# Antibody substitutions against a bacterial SCP orthologue

The target is a bacterial SCP orthologue domain-containing protein from Propionibacteriaceae.

Target sequence: MVVDLALEELATAERAAMTESVRALTQVLTERYPGRTIEVRIPPYAAVQVGALSAGPSHTRGTPPNVVEFAPETFWELATGRQSWQRAAASGTLTFSGVHAGETARMFPIVKIR

Starting Fv, with heavy (HC) and light (LC) chains each numbered sequentially: VH: EVQLVQSGAEVKKPGSSVKVSCKASGYTGERSYISWVRQAPGQGLEWMGEIFTVFKRTYYAQKFQGRVTITADESTSTAYMELSSLRSEDTAVYYCARAYGFLLGVLPYWGQGTLVTVSS VL: NFMLTQPHSVSESPGKTVTISCTRSSGDIGDGDVQWYQQRPGSAPTTVIYRGNQRSSGVPDRFSGSIDSSSNSASLTISGLKTEDEADYYCQSYDADDYDIVFGGGTKLTVL

Predicted complex (target, then binder):
């Protein structure tokens, strides 16, 4: 979901604690991409499950889990479009494993500011 | 109101380093970025780098990678830019500017500038 | 990364309209937000336009910004020129792939 915030609301959101912002954004991801195929982790703020974009089973016992882990500032920058997935992945502040975890790249940005 | 107050002008010799401070007053929030931009006499604006102050995550323009160090002290609301191995072409006014995390690349608040003169 | 190219100088008479261009060298102008800064001699820059066409608080509506995808450029248009508009103007865009804030070379506006 693209959030259309006025500039005044953006200034207010800038003041919110990072914990609140990360949790709200991960909730948007779970609503937009429902499922339990990929675990999205942003320690220590949040961990949620999302559905893969491709058709496929959820993680089952005996197969590698699909996990994406973000530094919190990296998640924020990806969510707002401040940096690209390509740059974040290259910098080592974003890691992923499992056959579907890379599909997470297409879930960003989360917020589009008009 | 966000205000940015920079340290005073400096005269430096080639090969030395300079460290310019930028104190923010007013509310800065947990998603505050401080950018550094310089302007040589008669020249345009040149972005040097920035810091995401709460996490101390830094980003540097390729031209300055290896010579510039940007830091922040949250307890004093002050950011610092240190430029090493100074040359005469580093003579410039150095500005700090505050950016919001939601306004990508927008620099709405600027410090007054710090003139750094590099001469022998 | 890309470069932003501006005319070195433009001039026009009071009451007239001037347009300052800002052309992006590679990639699409629409991929990054474009800001415009005004700088008077001896002063820090101030933001007049952000995100292509949004005026900063206190900026008169005779200042406007636009994006033209076909020429891969942004424009700052100032109508009803006043002598107080005489300044240097910089466009600026953002590169999320290379994490870079890119300034144009600047345009000196003279009001004759």
């Amino acid at each position: 979901m693209v959030v259309d915030l006025a500039l005044e609301e953006l200034a207010t959101a800038e003041r919110a604690a990072m914990t609140e912002s990360v949790r709200a954004l991960t909730q948007v991801l779970t609503e937009r991409y429902p499922g339990r195929t990929i675990e999205v982790r942003i320690p220590p703020y949040a961990a949620v499950q999302v559905g893969a974009l491709s058709a496929g089973p959820s993680h089952t016992r005996g197969t590698p889990p699909n996990v994406v882990e973000f530094a919190p500032e990296t998640f924020w920058e990806l969510a707002t479009g401040r940096q690209s997935w390509q740059r974040a992945a290259a910098s080592g502040t974003l890691t992923f494993s499992g056959v579907h975890a890379g599909e997470t790249a297409r879930m960003f940005p989360i917020v589009k500011i008009r | 109101e966000v205000q940015l107050v920079q340290s005073g002008a400096e005269v430096k010799k080639p090969g030395s380093s300079v460290k310019v401070s930028c104190k923010a007053s007013g509310y800065t929030g947990e998603r505050s970025y401080i950018s550094w931009v310089r302007q040589a006499p008669g020249q345009g604006l040149e972005w040097m780098g920035e810091i995401f102050t709460v996490f101390k995550r830094t980003y540097y323009a390729q031209k300055f990678q290896g010579r510039v160090t940007i830091t922040a002290d949250e307890s004093t609301s002050t950011a610092y830019m240190e430029l090493s191995s100074l040359r005469s072409e580093d003579t410039a006014v150095y500005y700090c500017a505050r950016a919001y995390g939601f306004l990508l690349g927008v620099l709405p608040y600027w410090g007054q500038g710090t003139l750094v003169t590099v001469s022998s | 990364n890309f470069m932003l190219t501006q005319p070195h100088s433009v001039s026009e008479s009071p009451g007239k309209t001037v347009t300052i261009s800002c052309t992006r060298s590679s990639g699409d102008i629409g991929d990054g937000d474009v800001q415009w800064y005004q700088q008077r001699p001896g002063s820090a820059p101030t933001t007049v336009i952000y995100r292509g066409n949004q005026r900063s608080s206190g900026v008169p509506d005779r200042f406007s910004g636009s994006i033209d995808s076909s020429s891969n450029s942004a424009s700052l248009t100032i109508s009803g020129l006043k002598t107080e508009d005489e300044a240097d103007y910089y466009c600026q865009s953002y590169d999320a792939d290379d994490y870079d804030i890119v300034f144009g070379g600047g345009t000196k506006l003279t009001v004759l």

All structures and binding effects here come from computation, not experiment.

## 1. HC p.Phe102Val

In CDR-H3, HC Phe102 rests against target Leu10, Ala13, Glu14, Trp76 and Ile113. What happens with the smaller valine?

Prediction: Computed affinity is essentially unchanged, so the starting design stays. Valine keeps target Leu10, Trp76, Ile113 and a backbone hydrogen bond to Glu14, suggesting that a smaller hydrophobic residue suffices.

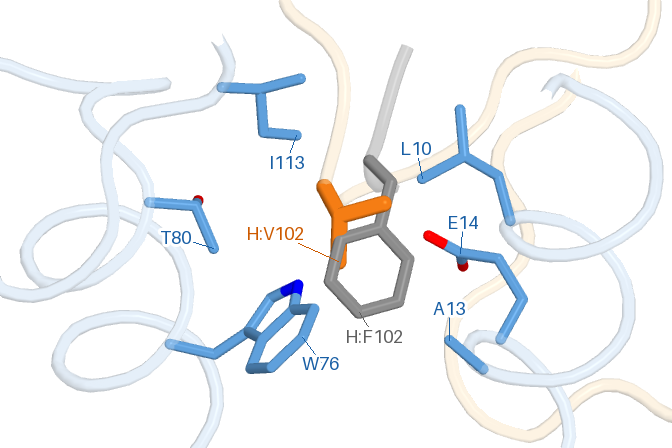
HC p.Phe102Val, old side chain gray and new orange, with target residues including Leu10 and Trp76 in blue. Dashes in these pictures mark polar contacts in a single prediction; the discussion ignores those that don't recur across predictions.

## 2. HC p.Leu104Pro

HC Leu104, also in CDR-H3, touches target Gly81 and Arg82. How does proline compare?

Prediction: Proline is expected to enhance affinity and is carried forward. It retains target Arg82, while HC Arg57 and Tyr59 gain hydrogen bonds to target Thr74 and Gln83, respectively. Its restricted backbone may steady the loop.

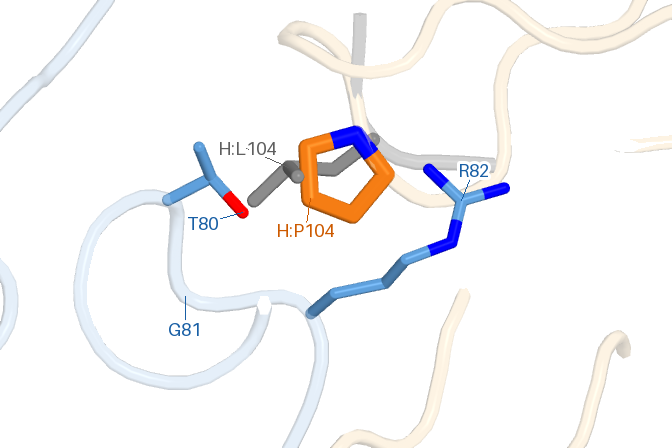
HC p.Leu104Pro beside target Thr80, Gly81 and Arg82.

## 3. HC p.Phe102Leu

HC Phe102 now contacts target Leu5, Leu10, Ala13, Glu14, Trp76, Thr80 and Val111. What does leucine do here?

Prediction: Predicted affinity rises, making this the best design so far. Leucine keeps target Leu10, Ala13, Glu14 and Trp76. It may fit this version of the loop more comfortably, though the contacts alone do not explain the gain.

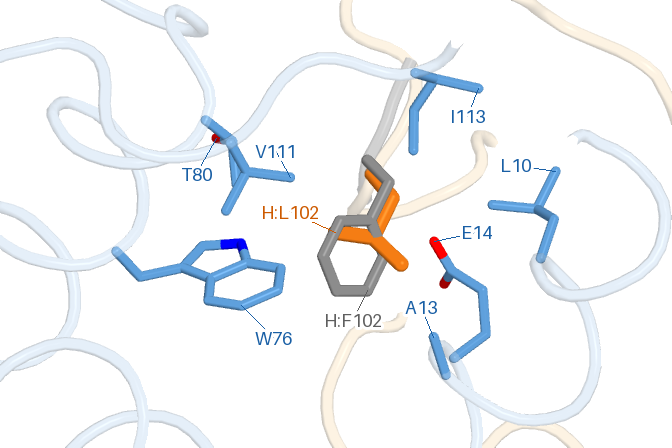
HC p.Phe102Leu among target Leu10, Ala13, Glu14 and Trp76.

## 4. LC p.Tyr50Lys and p.Asp98Tyr

Framework LC Tyr50 grazes target Leu7, and LC Asp98 in CDR-L3 brushes target Arg87. What if they become lysine and tyrosine?

Prediction: The pair is predicted to weaken binding greatly and is dropped. No reliable pose emerges. Placing charge beside leucine or removing an acid near arginine could hurt, but the effects cannot be separated.

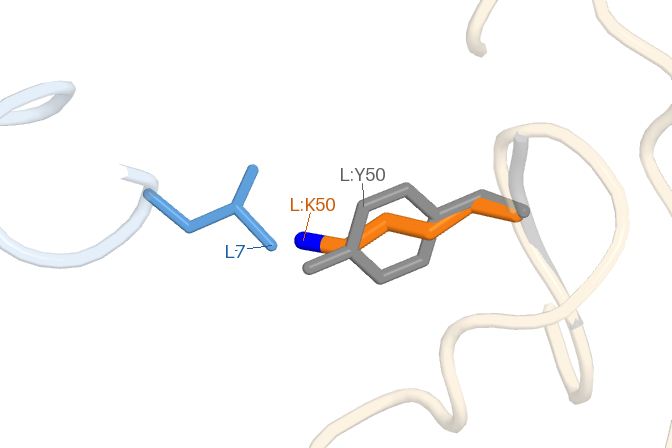
LC p.Tyr50Lys overlaid on the earlier pose, near target Leu7.

## 5. HC p.Tyr33Glu

HC Tyr33 in CDR-H1 hydrogen-bonds to target Glu77 and lies against it and Arg82. How does glutamate fare?

Prediction: Predicted affinity falls sharply, so tyrosine stays. The binding geometry is uncertain, but replacing an aromatic hydrogen-bond donor with an acid probably repels target Glu77.

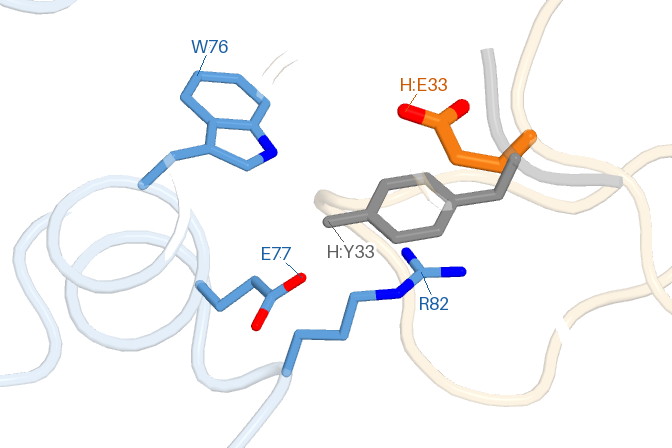
HC p.Tyr33Glu overlaid on the earlier pose, near target Glu77 and Arg82.

## 6. HC p.Phe55Ile

HC Phe55 in CDR-H2 covers target Met18, Pro72 and Glu73. What follows from substituting isoleucine?

Prediction: This is expected to reduce affinity greatly and is not kept. Isoleucine reaches only target Glu73, and HC Arg57 shifts its salt bridge from target Glu73 to Glu77. A branched side chain apparently cannot span the surface that the ring covers.

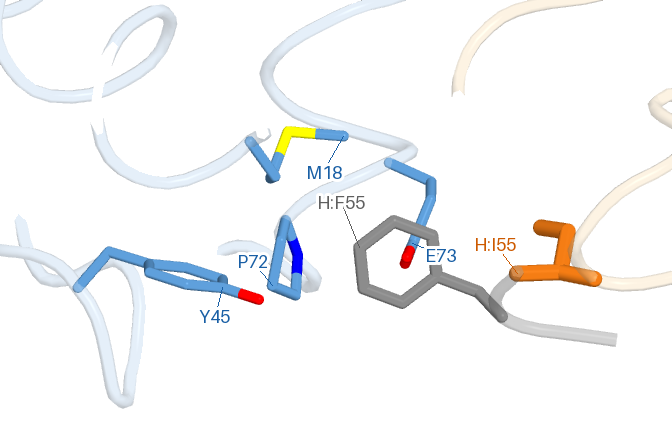
HC p.Phe55Ile with target Met18, Tyr45, Pro72 and Glu73.

## 7. HC p.Glu30Trp and p.Arg57Tyr

HC Glu30 in CDR-H1 touches target Ala17 and hydrogen-bonds to the Met18 backbone. HC Arg57 in CDR-H2 forms a salt bridge with target Glu73 and touches Thr93. What if both become aromatic?

Prediction: Modelled binding is far weaker, with no dependable pose, and neither substitution is retained. Lost polar pairing or added bulk at either site could be responsible.

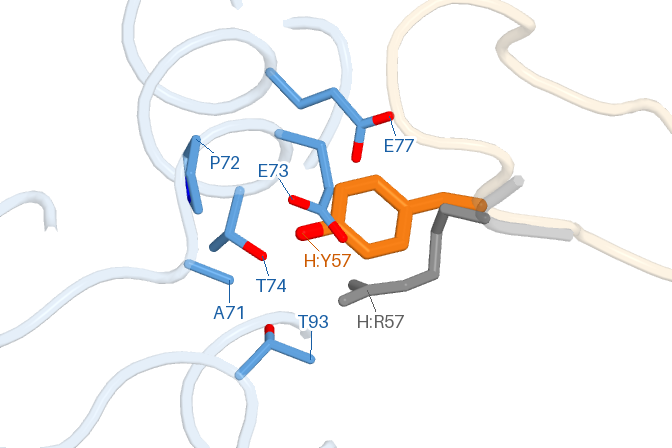
HC p.Arg57Tyr overlaid on the earlier pose, near target Glu73 and Thr93.

## 8. HC p.Phe52Lys

HC Phe52 in CDR-H2 sits against target Glu73 and Trp76. How does lysine suit these neighbours?

Prediction: Lysine is predicted to weaken binding severely and is discarded. The complex cannot be placed with confidence. Any attraction to target Glu73 seems insufficient to replace the ring's nonpolar packing.

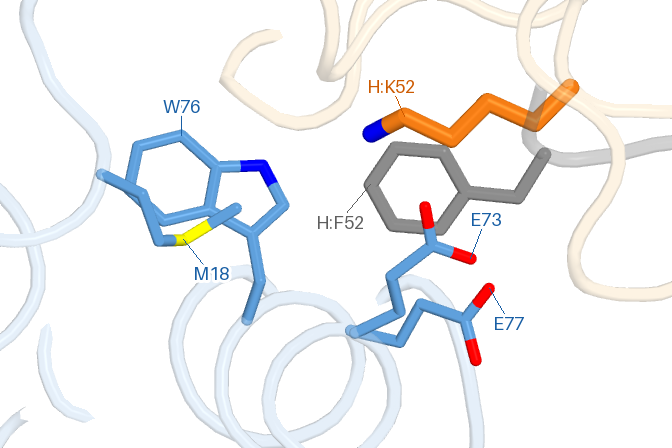
HC p.Phe52Lys with target Met18, Glu73, Trp76 and Glu77.

## 9. LC p.Asp97Ile

LC Asp97 in CDR-L3 hydrogen-bonds to target Ser84. What is the effect of isoleucine?

Prediction: Predicted affinity falls, and aspartate remains. Isoleucine only skims target Ser84 and Arg87, probably too little contact to repay the lost hydrogen bond.

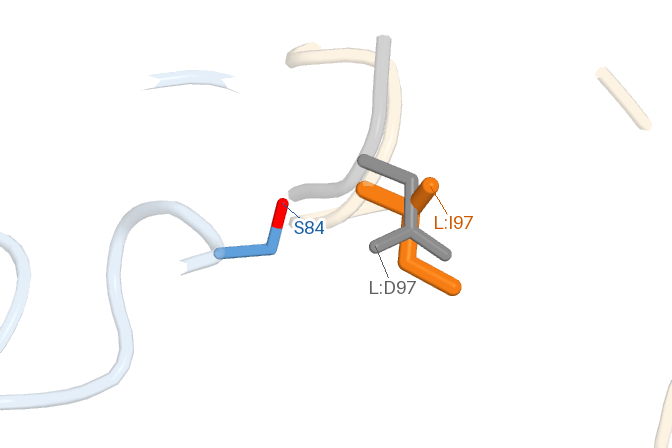
LC p.Asp97Ile beside target Ser84.

## 10. HC p.Tyr33Gln and LC p.Asp97Gln

HC Tyr33 and LC Asp97 hydrogen-bond to target Glu77 and Ser84, respectively. What happens with glutamine at both?

Prediction: The combination is expected to reduce affinity sharply and is set aside. It yields no trustworthy pose. Glutamine can hydrogen-bond but lacks tyrosine's ring and aspartate's short reach and charge; either substitution might matter.

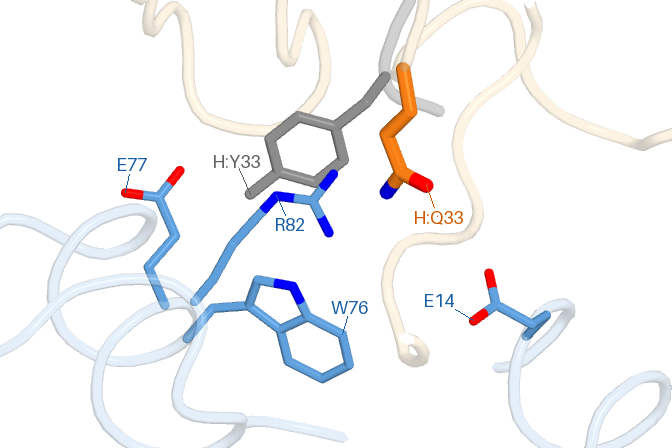
HC p.Tyr33Gln overlaid on the earlier pose, near target Glu77 and Arg82.

## 11. HC p.Leu102Phe and p.Gly105Ala

In CDR-H3, HC Leu102 contacts target Leu10, Ala13, Glu14 and Trp76, while HC Gly105 just reaches target Arg82. What does returning to phenylalanine do alongside alanine?

Prediction: Together they are predicted to strengthen binding, giving the best design so far. The ring trades target Leu10 for Leu5 and Val111, and HC Gly101 gains a backbone hydrogen bond to target Trp76, although some Arg82 contacts disappear. Alanine itself scarcely meets the target. Since leucine was preferred earlier, alanine may shape the loop to suit the ring, but it is not tested alone.

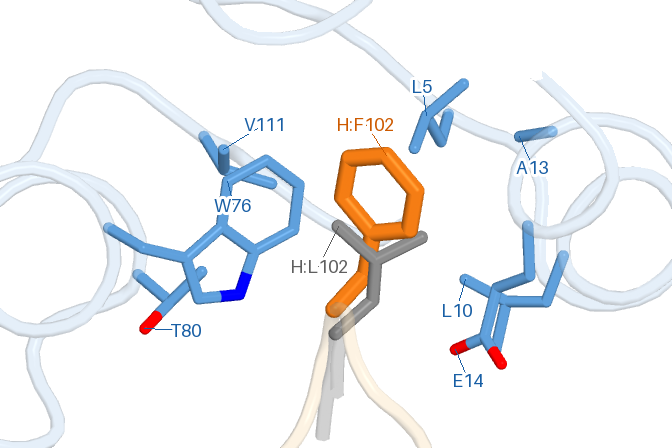
HC p.Leu102Phe among target Leu5, Glu14, Trp76 and Val111.

## 12. HC p.Pro104Met

HC Pro104 now rests on target Thr80 and Arg82. How does methionine compare?

Prediction: Predicted affinity falls steeply, so proline stays. Methionine touches target Gly81 instead, and HC Phe102 and LC Ala96 lose contacts with target Leu5 and Ser84, respectively. As with leucine, a flexible residue may hold the loop less well.

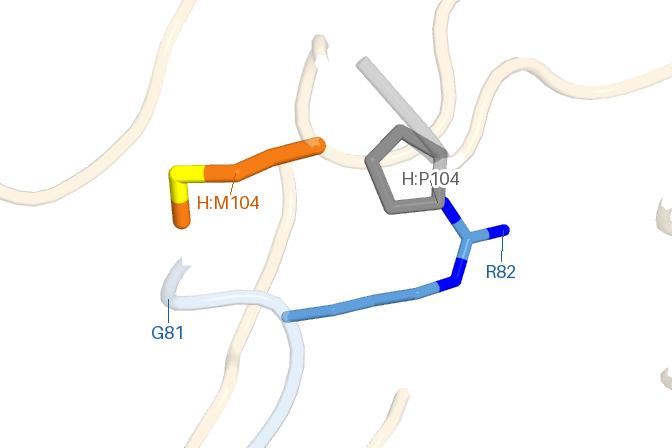
HC p.Pro104Met near target Gly81 and Arg82, with the old binder overlaid on the new pose.

## 13. HC p.Arg31Phe

HC Arg31 in CDR-H1 hydrogen-bonds to target Ser21 and the Glu14 and Ala16 backbones, and lies along Met18 and Trp76. What does phenylalanine change?

Prediction: It is expected to reduce affinity and is not adopted. The ring touches all those residues plus target Ala17, but forms none of the hydrogen bonds. Broader packing apparently cannot replace them.

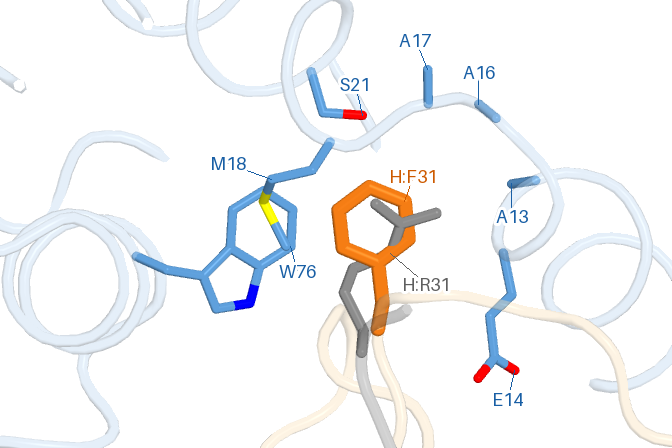
HC p.Arg31Phe with target Glu14, Ala16, Met18 and Ser21.

## 14. HC p.Phe52His

HC Phe52 now meets target Met18, Glu73 and Trp76. How does histidine's ring perform?

Prediction: Histidine is predicted to weaken binding greatly, leaving phenylalanine in place. It makes no lasting target contact. Together with the lysine variant, this suggests a need for a large nonpolar surface.

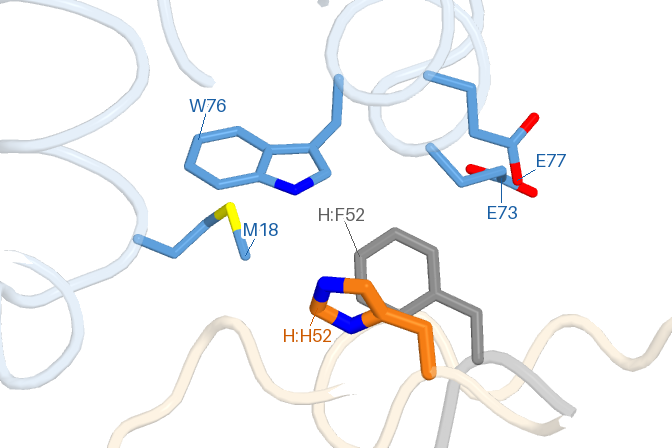
HC p.Phe52His beside target Met18, Glu73 and Trp76.

## 15. HC p.Tyr33His

HC Tyr33 both touches and hydrogen-bonds to target Glu77. What does histidine do at this position?

Prediction: Expected affinity holds about level, and the best design so far is unchanged. Histidine preserves both interactions, so another polar ring seems adequate here.

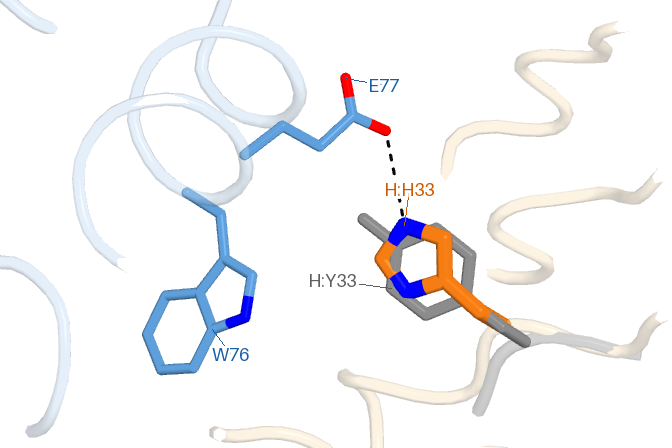
HC p.Tyr33His beside target Trp76 and Glu77.

## 16. HC p.Arg31His and p.Tyr33Ala

HC Arg31 hydrogen-bonds to target Glu14, Ala16 and Ser21, and HC Tyr33 to target Glu77. What if they become histidine and alanine?

Prediction: Predicted affinity falls a long way, and the pair is not kept. Histidine retains the hydrogen bonds to target Ala16 and Ser21 but not Glu14, while alanine has no stable partner. Both losses may contribute.

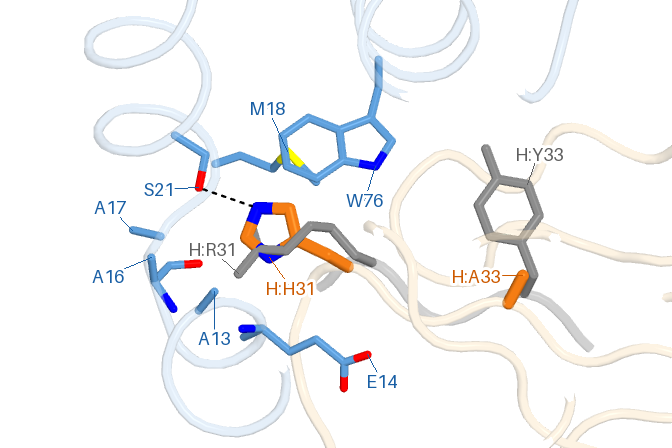
HC p.Arg31His and p.Tyr33Ala, with target Glu14, Ala16, Met18 and Ser21.

## The best design and what the target favors

Variant 11 is the overall best, with far stronger predicted binding than the start and a moderately confident interface. It carries HC p.Leu104Pro and p.Gly105Ala, with HC Phe102 as in the starting design.

Final sequence: VH: EVQLVQSGAEVKKPGSSVKVSCKASGYTGERSYISWVRQAPGQGLEWMGEIFTVFKRTYYAQKFQGRVTITADESTSTAYMELSSLRSEDTAVYYCARAYGFLPAVLPYWGQGTLVTVSS VL: NFMLTQPHSVSESPGKTVTISCTRSSGDIGDGDVQWYQQRPGSAPTTVIYRGNQRSSGVPDRFSGSIDSSSNSASLTISGLKTEDEADYYCQSYDADDYDIVFGGGTKLTVL

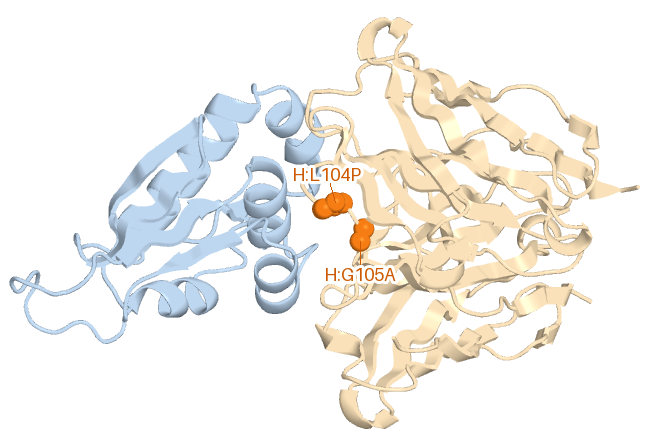
The final complex, target pale blue and binder pale orange, with HC Pro104 and Ala105 side chains as orange spheres.

The predictions favor nonpolar rings at HC 52 and 55, against target Met18, Pro72, Glu73 and Trp76. HC 102 suits a hydrophobic side chain near target Ala13 and Trp76, with the preferred size apparently depending on the loop. Phenylalanine with HC Pro104 and Ala105 does best.

Around these, the predictions favor specific polar partners: HC Arg31 for the target backbone and Ser21, tyrosine or histidine at HC 33 for target Glu77, and LC Asp97 for target Ser84. The model also retains salt bridges from HC Glu50 to target Arg82 and from HC Arg57 to target Glu73, though neither is tested alone.

They argue against an acid at HC 33, polar residues at HC 52, loss of the ring at HC 55, long flexible side chains at HC 104, and trading hydrogen bonds for hydrophobic bulk at HC 31 or LC 97.